Q: The target is a rhodanese domain-containing protein from Helicobacter: MYIKHKSLATPIDLQNDKLDNCIIIDLRSRGYFLISHIPNALNLDSLSRISFIAQENPDKRIVLYCHSGASAADFGNKLVEMGYKNIFYLDENFFNLPKMGITIQYNT

The starting nanobody, numbered sequentially along its chain, is: QLQLVESGGGLVQAGGSLRLSCTASGSTSPNGWFRQGPGKEREFVAYIRSIDGATYYADSVKGRFTISRDNAKNTLYLQMNSLKSEDTAVYYCAAANIRNPGLIVWGKGTRVTVSS

Predicted complex (target, then binder):
């Protein structure tokens, strides 16, 4: 697995991970989320709101994604530095996710 | 080939109005408007959901702009009222790519300049 953006958070191995038992966070701005997103993703870019979700869900994987992986890696660093251990991210361009076997829902 | 063509941009005085149109060729329907001002990142303006017509607006345009769609003409509209200099931008319409929903199809853009 090639890692483009390094982080203290754990990159998801998209070839071998079904994203089960996770809470998916879309860090992109609302307009991009409205067009298409990973099913059941929450559209949030607030570190404090995401940290509350991580705190309340210690038995689930908190999986961050963005346009390219860069913001997800950066938020991942901050959340791990705050002490959360269940932080993961997608180190991949959003437009490549369907090719990696990730379902993308449109809002049409 | 899917293409989105915007029209209706131009020069307008502050407080004025413009109506933008976006016509799609092919099978995809546009649903969203974005804009890019000088030296800024492209930002969301408005979105209309196909299945129920629900509308969503950026806070900066809420109450002044109205998105609508004419399905018979496969055309998306943006009515812009009470224009401000901050609304100066190139306006783009957008649709999800049917074949690859991770991609967005963008129009070429139409320029709106609001003079004070």
């Amino acid at each position: 697995m090639y890692i483009k953006h390094k982080s203290l958070a754990t990159p998801i191995d998209l070839q071998n991970d079904k994203l089960d038992n996770c809470i998916i966070i879309d860090l992109r701005s609302r307009g991009y989320f409205l067009i298409s997103h990973i099913p059941n993703a929450l559209n949030l870019d607030s570190l404090s709101r995401i940290s509350f979700i991580a705190q309340e869900n210690p038995d689930k994987r908190i999986v961050l994604y963005c346009h390219s992986g860069a913001s997800a890696a950066d938020f991942g660093n901050k959340l791990v530095e705050m002490g959360y251990k269940n932080i993961f991210y997608l180190d991949e361009n959003f437009f490549n996710l369907p090719k990696m076997g990730i379902t993308i829902q449109y809002n049409t | 080939q899917l293409q989105l063509v915007e029209s209706g941009g131009g020069l307008v005085q502050a407080g004025g109005s413009l109506r933008l149109s976006c016509t799609a060729s092919g099978s995809t329907s546009p649903n969203g408007w974005f804009r890019q001002g000088p030296g800024k990142e492209r930002e969301f303006v408005a979105y209309i959901r196909s299945i129920d017509g629900a509308t969503y607006y950026a806070d900066s345009v809420k109450g002044r702009f109205t998105i609508s769609r004419d399905n018979a003409k496969n055309t998306l509209y943006l009515q812009m009222n009470s224009l401000k200099s901050e609304d100066t931008a190139v306006y783009y319409c957008a649709a999800a790519n049917i074949r690859n929903p991770g991609l967005i199809v963008w129009g070429k853009g139409t320029r709106v300049t609001v003079s004070s």

A: All the structures and binding effects discussed here are computed predictions, not measurements.

Q: What does G102I do in the nanobody?

A: It is predicted to be strongly deleterious. In the parent, G102 lies against target F94, F95, P98 and I104, hardly touching them. The mutant cannot be placed reliably on the target, so its contacts are unknown. Glycine may let the loop approach this hydrophobic patch more closely than a branched side chain allows.

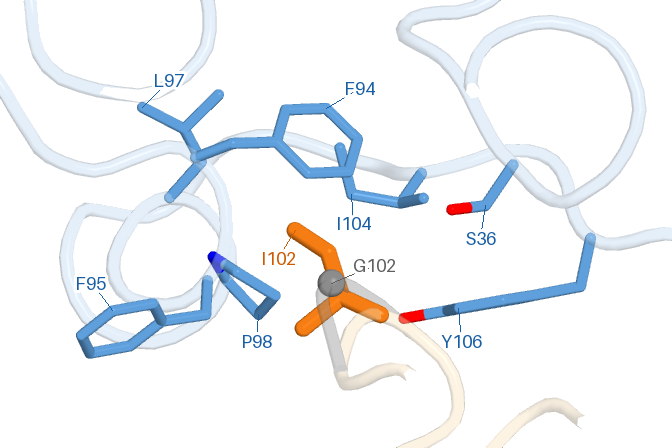
G102I near target F94, F95, P98 and I104, with the old side chain in gray, the new one in orange and target residues in blue. Dashes in these pictures mark polar contacts in a single prediction; the description keeps to bonds found in a majority of the models.

Q: What about A96Y?

A: Predicted affinity is much lower. The methyl group of binder A96 rests on target Y106, while the mutant has no dependable binding geometry. A tyrosine ring is probably too large for that space.

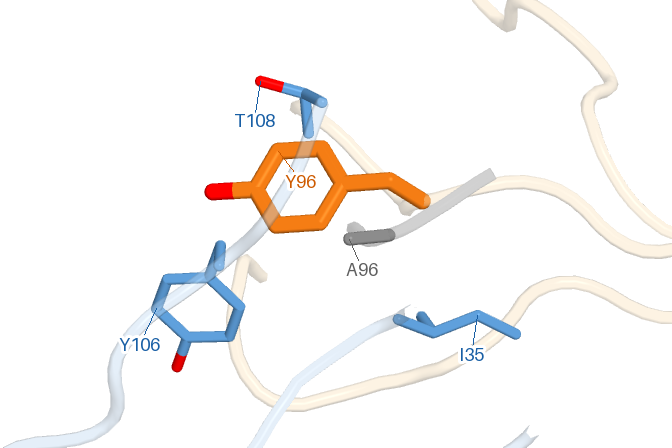
A96Y beside target I35, Y106 and T108.

Q: How does P101G fare?

A: The modelled interface deteriorates sharply. Binder P101 sits against target P98, I104 and Y106, and its backbone hydrogen-bonds to target S36. With glycine, no convincing complex emerges. Removing the ring plausibly costs both nonpolar surface and loop rigidity.

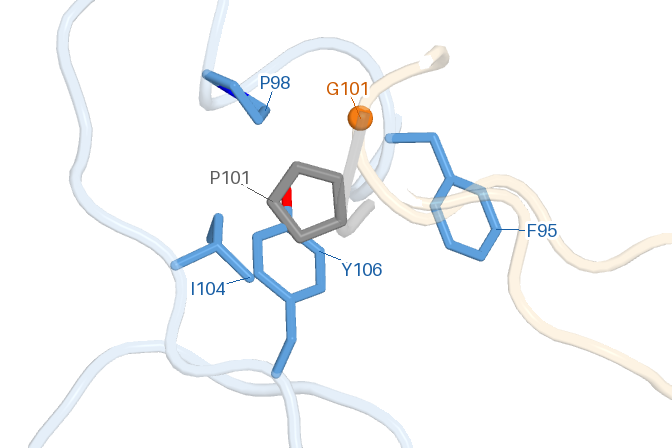
P101G with target F95, P98, I104 and Y106.

Q: And Y47R, in the framework?

A: It is predicted to destabilize the complex greatly, so the starting design remains the parent. Binder Y47 contacts target L34, I35 and N107 and hydrogen-bonds to the backbones of L34 and N107. The mutant's placement is uncertain, but a flexible, charged arginine seems a poor substitute for a ring lying on leucine and isoleucine.

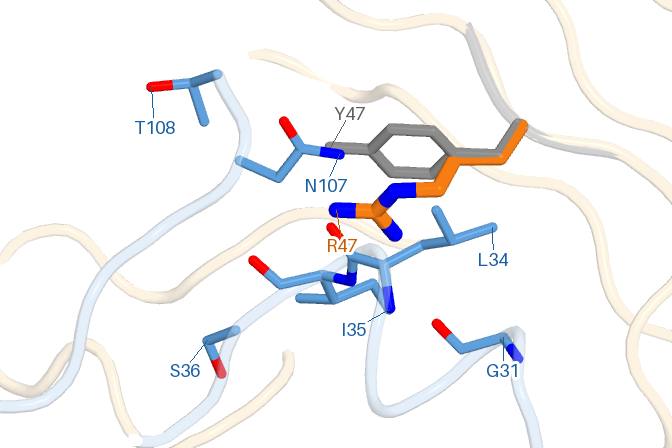
Y47R laid onto the parent's pose, near target L34, I35 and N107.

Q: What happens with L103Y?

A: The modelled interface improves, and this mutant becomes the parent. Tyrosine lies against target F95, as leucine does. Pairing two aromatic rings may help, but the contacts don't explain the gain: binder P101 actually loses its hydrogen bond to target S36 and its packing against target I104 and Y106.

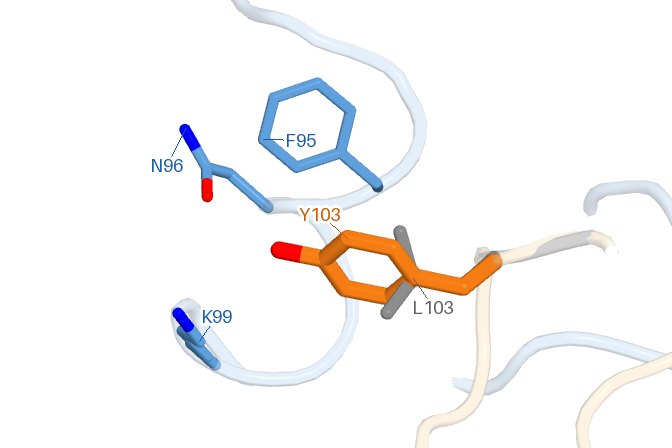
L103Y beside target F95, N96 and K99.

Q: On that parent, what is the effect of P101Y?

A: Predicted affinity is far lower. Binder P101 still rests on target P98 in the parent, whereas the mutant finds no well-defined position. Since both glycine and tyrosine do badly here, proline's compact shape and constrained backbone probably matter.

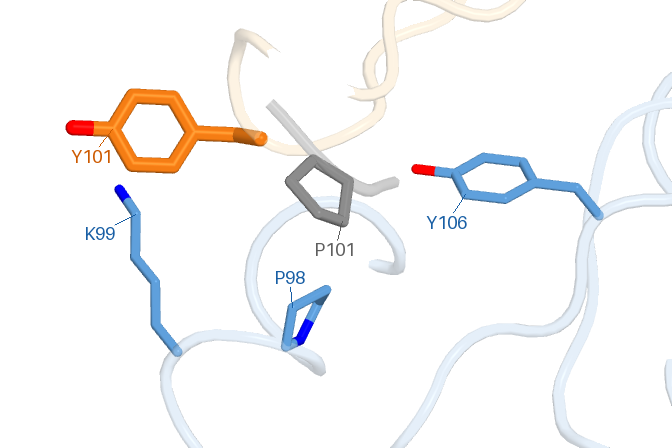
P101Y superimposed on the parent's pose, with target P98, K99 and Y106.

Q: How about G102L?

A: This mutation is predicted to be highly deleterious. Glycine's glancing approach to target F94, F95, P98 and I104 gives way to a complex too uncertain to interpret. Leucine branches farther from the backbone than isoleucine does, which suggests that the trouble is bulk, or the loss of glycine's backbone freedom.

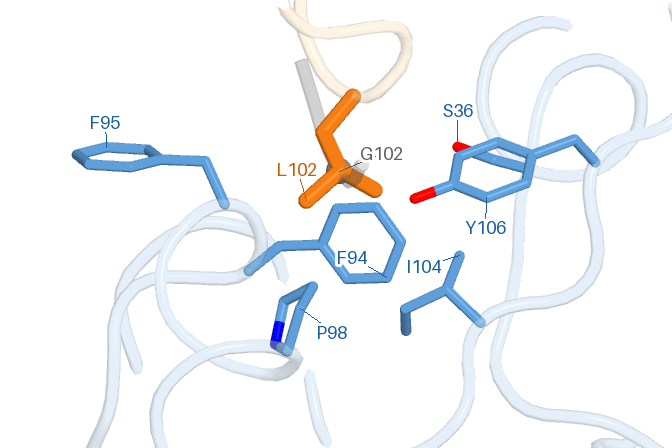
G102L among target F94, F95, P98 and I104.

Q: What does I98P do?

A: It is predicted to stabilize the complex and is carried forward alongside L103Y. Both the old isoleucine and the new proline only graze target Y106, so the contact changes lie elsewhere. Binder S50 gains a hydrogen bond to target N107, and binder P101 recovers its backbone hydrogen bond to target S36 and its packing against target I104.

In exchange, target N107 loses its backbone hydrogen bond with binder Y47 and its packing with binder R49, and binder P101 no longer rests on the target's own P98. The new proline may act by restricting the loop's shape, changing how the nanobody is seated.

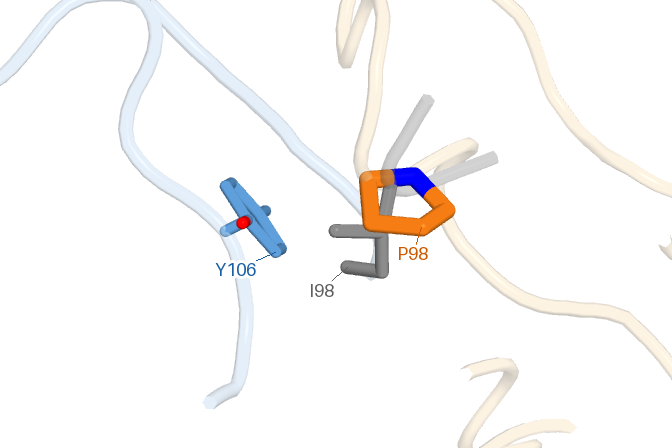
I98P next to target Y106.

Q: And the nanobody's I104V?

A: It is predicted to be neutral, and the parent keeps isoleucine. Binder I104 packs against target Y32 and I35, while valine, one carbon smaller, only just reaches them. That extra contact apparently contributes little.

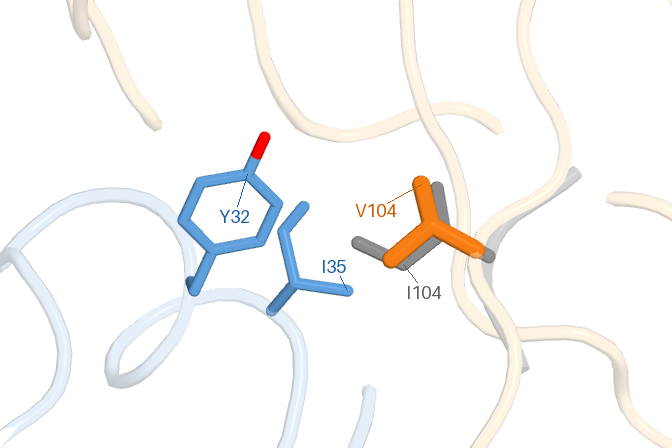
Binder I104V with target Y32 and I35.

Q: What comes of A95L?

A: The modelled interface deteriorates severely. Binder A95 makes only marginal contact with target I35, and the mutant yields no trustworthy arrangement. Leucine may crowd the base of the binding loop, since a light contact need not mean there is room to fill.

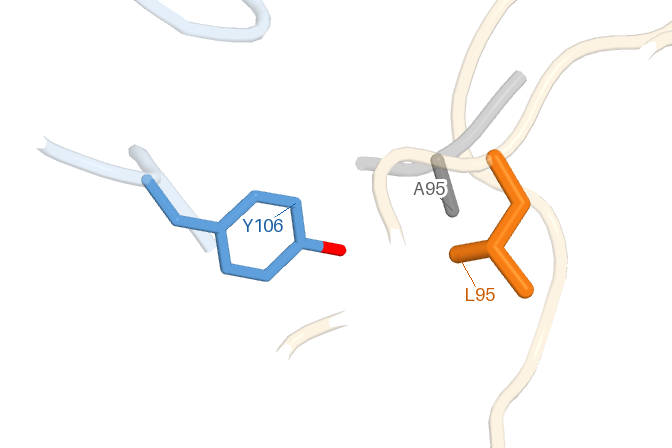
A95L shown with target Y106.

Q: What about Y103L, which restores leucine?

A: Predicted affinity is higher, making this the new parent, with I98P retained. Either side chain lies against target F95, so the contacts don't account for the difference. The opposite swap is favored when binder position 98 is isoleucine. The preference may therefore depend on the rest of the loop, or it may reflect variability in the predictions.

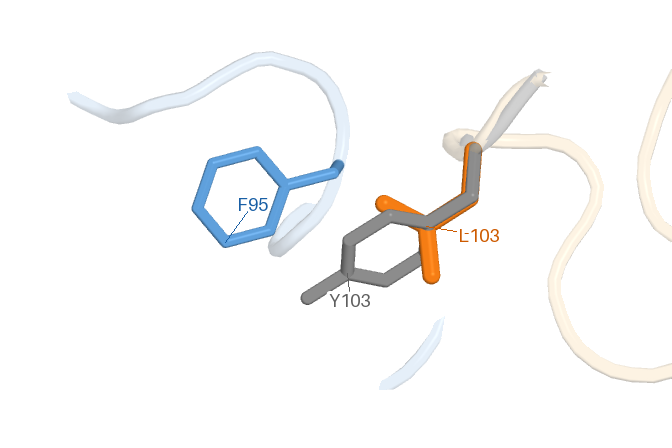
Y103L beside target F95.

Q: How does Y47R behave on this parent?

A: Again it is predicted to be strongly deleterious. Here binder Y47 covers target L34 and I35 and hydrogen-bonds to the L34 backbone, while the arginine mutant has no credible docking position. The parent already lacks the bond from Y47 to target N107, so losing that bond cannot be the common cause.

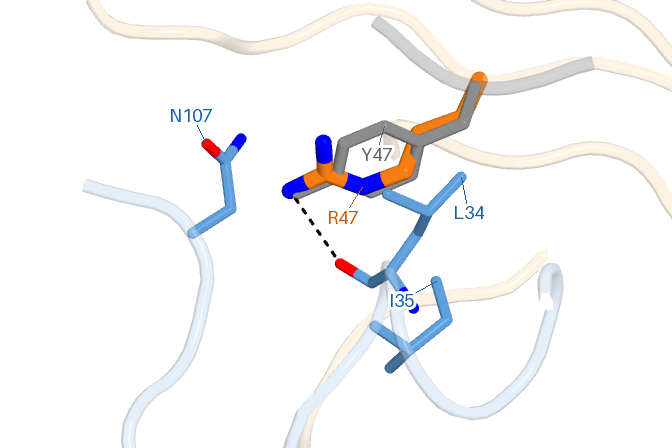
Y47R near target L34, I35 and N107.

Q: And G102V?

A: Predicted affinity is lower, so glycine stays. Valine does pack against target F94, F95, P98 and I104, which glycine merely brushes. However, binder N100 loses its hydrogen bond to the backbone of target F95, and binder L103 loses its packing on that residue. Valine seems to make room by displacing its neighbors, which would fit the heavier penalties for the larger leucine and isoleucine.

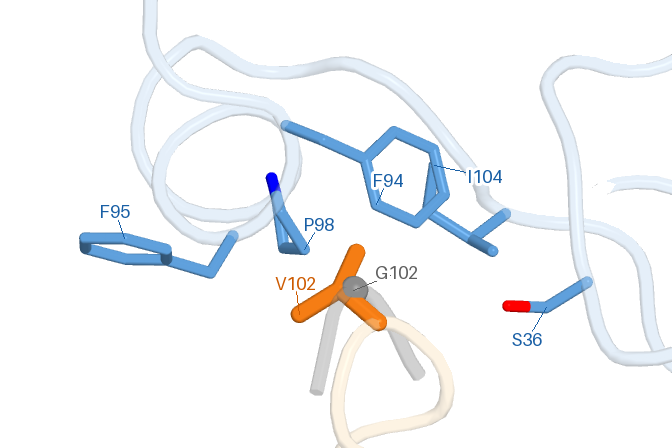
G102V among target S36, F94, F95, P98 and I104.

Q: What is the effect of Y47F?

A: The modelled interface is about as good as before, and the parent stands. Phenylalanine gives up the hydrogen bond to the backbone of target L34 but still covers target L34 and I35. Taken with the arginine mutants, this suggests that the ring matters much more than the hydroxyl.

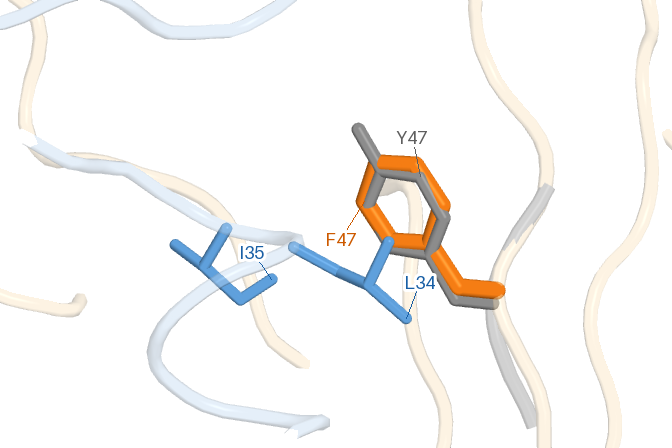
Y47F with target L34 and I35.

Q: How does I51S compare?

A: Predicted affinity is essentially unchanged, and the mutation is not kept. Binder I51 rests on target T108, and their backbones share a hydrogen bond. Serine only skims target N107 and T108. These residues end the target chain and may be mobile, which could make contacts there worth little.

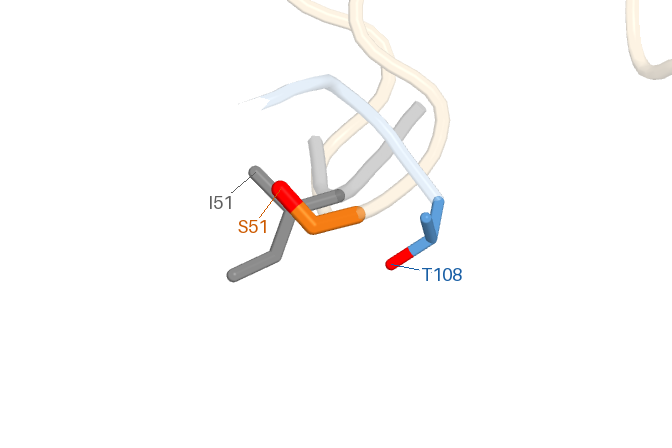
I51S next to target T108.

Q: What about R49N?

A: It is predicted to be neutral, so arginine remains. Binder R49 lies against target T108, whereas asparagine hydrogen-bonds to target N107. Binder S29 also gains packing with target T108, and binder N31 gains both packing and a hydrogen bond with target N107. These additions bring no clear benefit, again suggesting that the target's tail is a secondary part of the site.

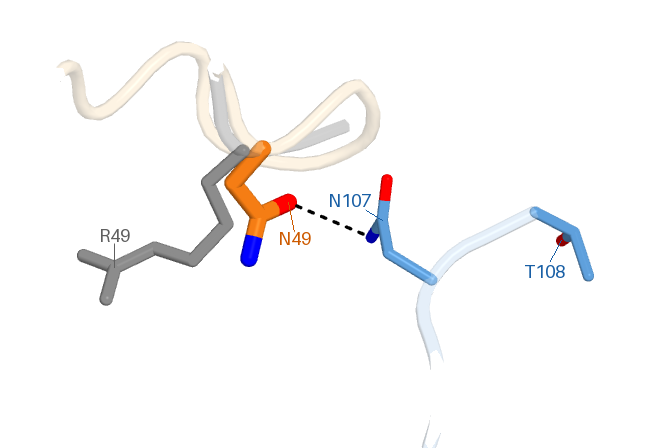
R49N beside target N107 and T108.

Q: Which design is best overall?

A: The best differs from the start only by I98P, and its predicted affinity is much higher than the starting design's. Its interface is modelled with confidence, and its sequence is: QLQLVESGGGLVQAGGSLRLSCTASGSTSPNGWFRQGPGKEREFVAYIRSIDGATYYADSVKGRFTISRDNAKNTLYLQMNSLKSEDTAVYYCAAANPRNPGLIVWGKGTRVTVSS

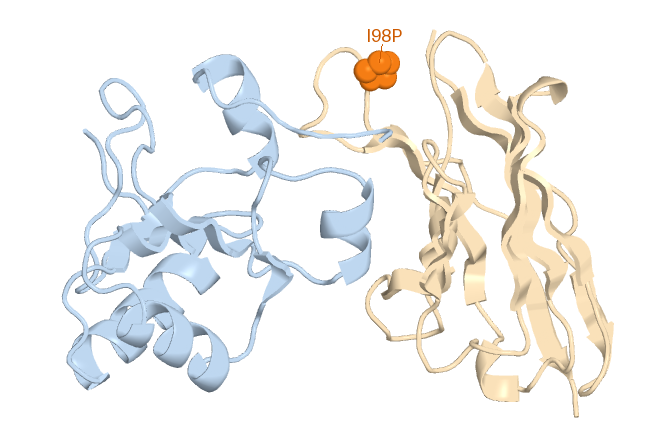
The whole final complex, with the target in pale blue, the nanobody in pale orange and the I98P side chain as orange spheres.

Q: What does this target want from a binder?

A: The predictions favor hydrophobic cover over two areas. The target helix bearing G31, Y32, L34 and I35 is met by binder F34, F44, Y47, Y56, I104 and W106. Among these binder positions, 47 suits an aromatic ring, either tyrosine or phenylalanine, and 104 accepts isoleucine or valine. The others are supported only by their modelled contacts.

The area around target F95, P98, I104 and Y106 is met by a closely fitting binder loop. There the predictions favor proline at 98 and 101, glycine at 102, and alanine at 95 and 96. Binder N100 and P101 supply hydrogen bonds to target F95 and S36, respectively, and leucine is preferred to tyrosine at 103 once I98P is present. Binder positions 49 and 51, facing the target's tail, tolerate the smaller polar residues tried.

The predictions argue against arginine at binder position 47, replacing P101, and adding bulk at 95, 96 or 102, even where a larger side chain makes new contacts of its own.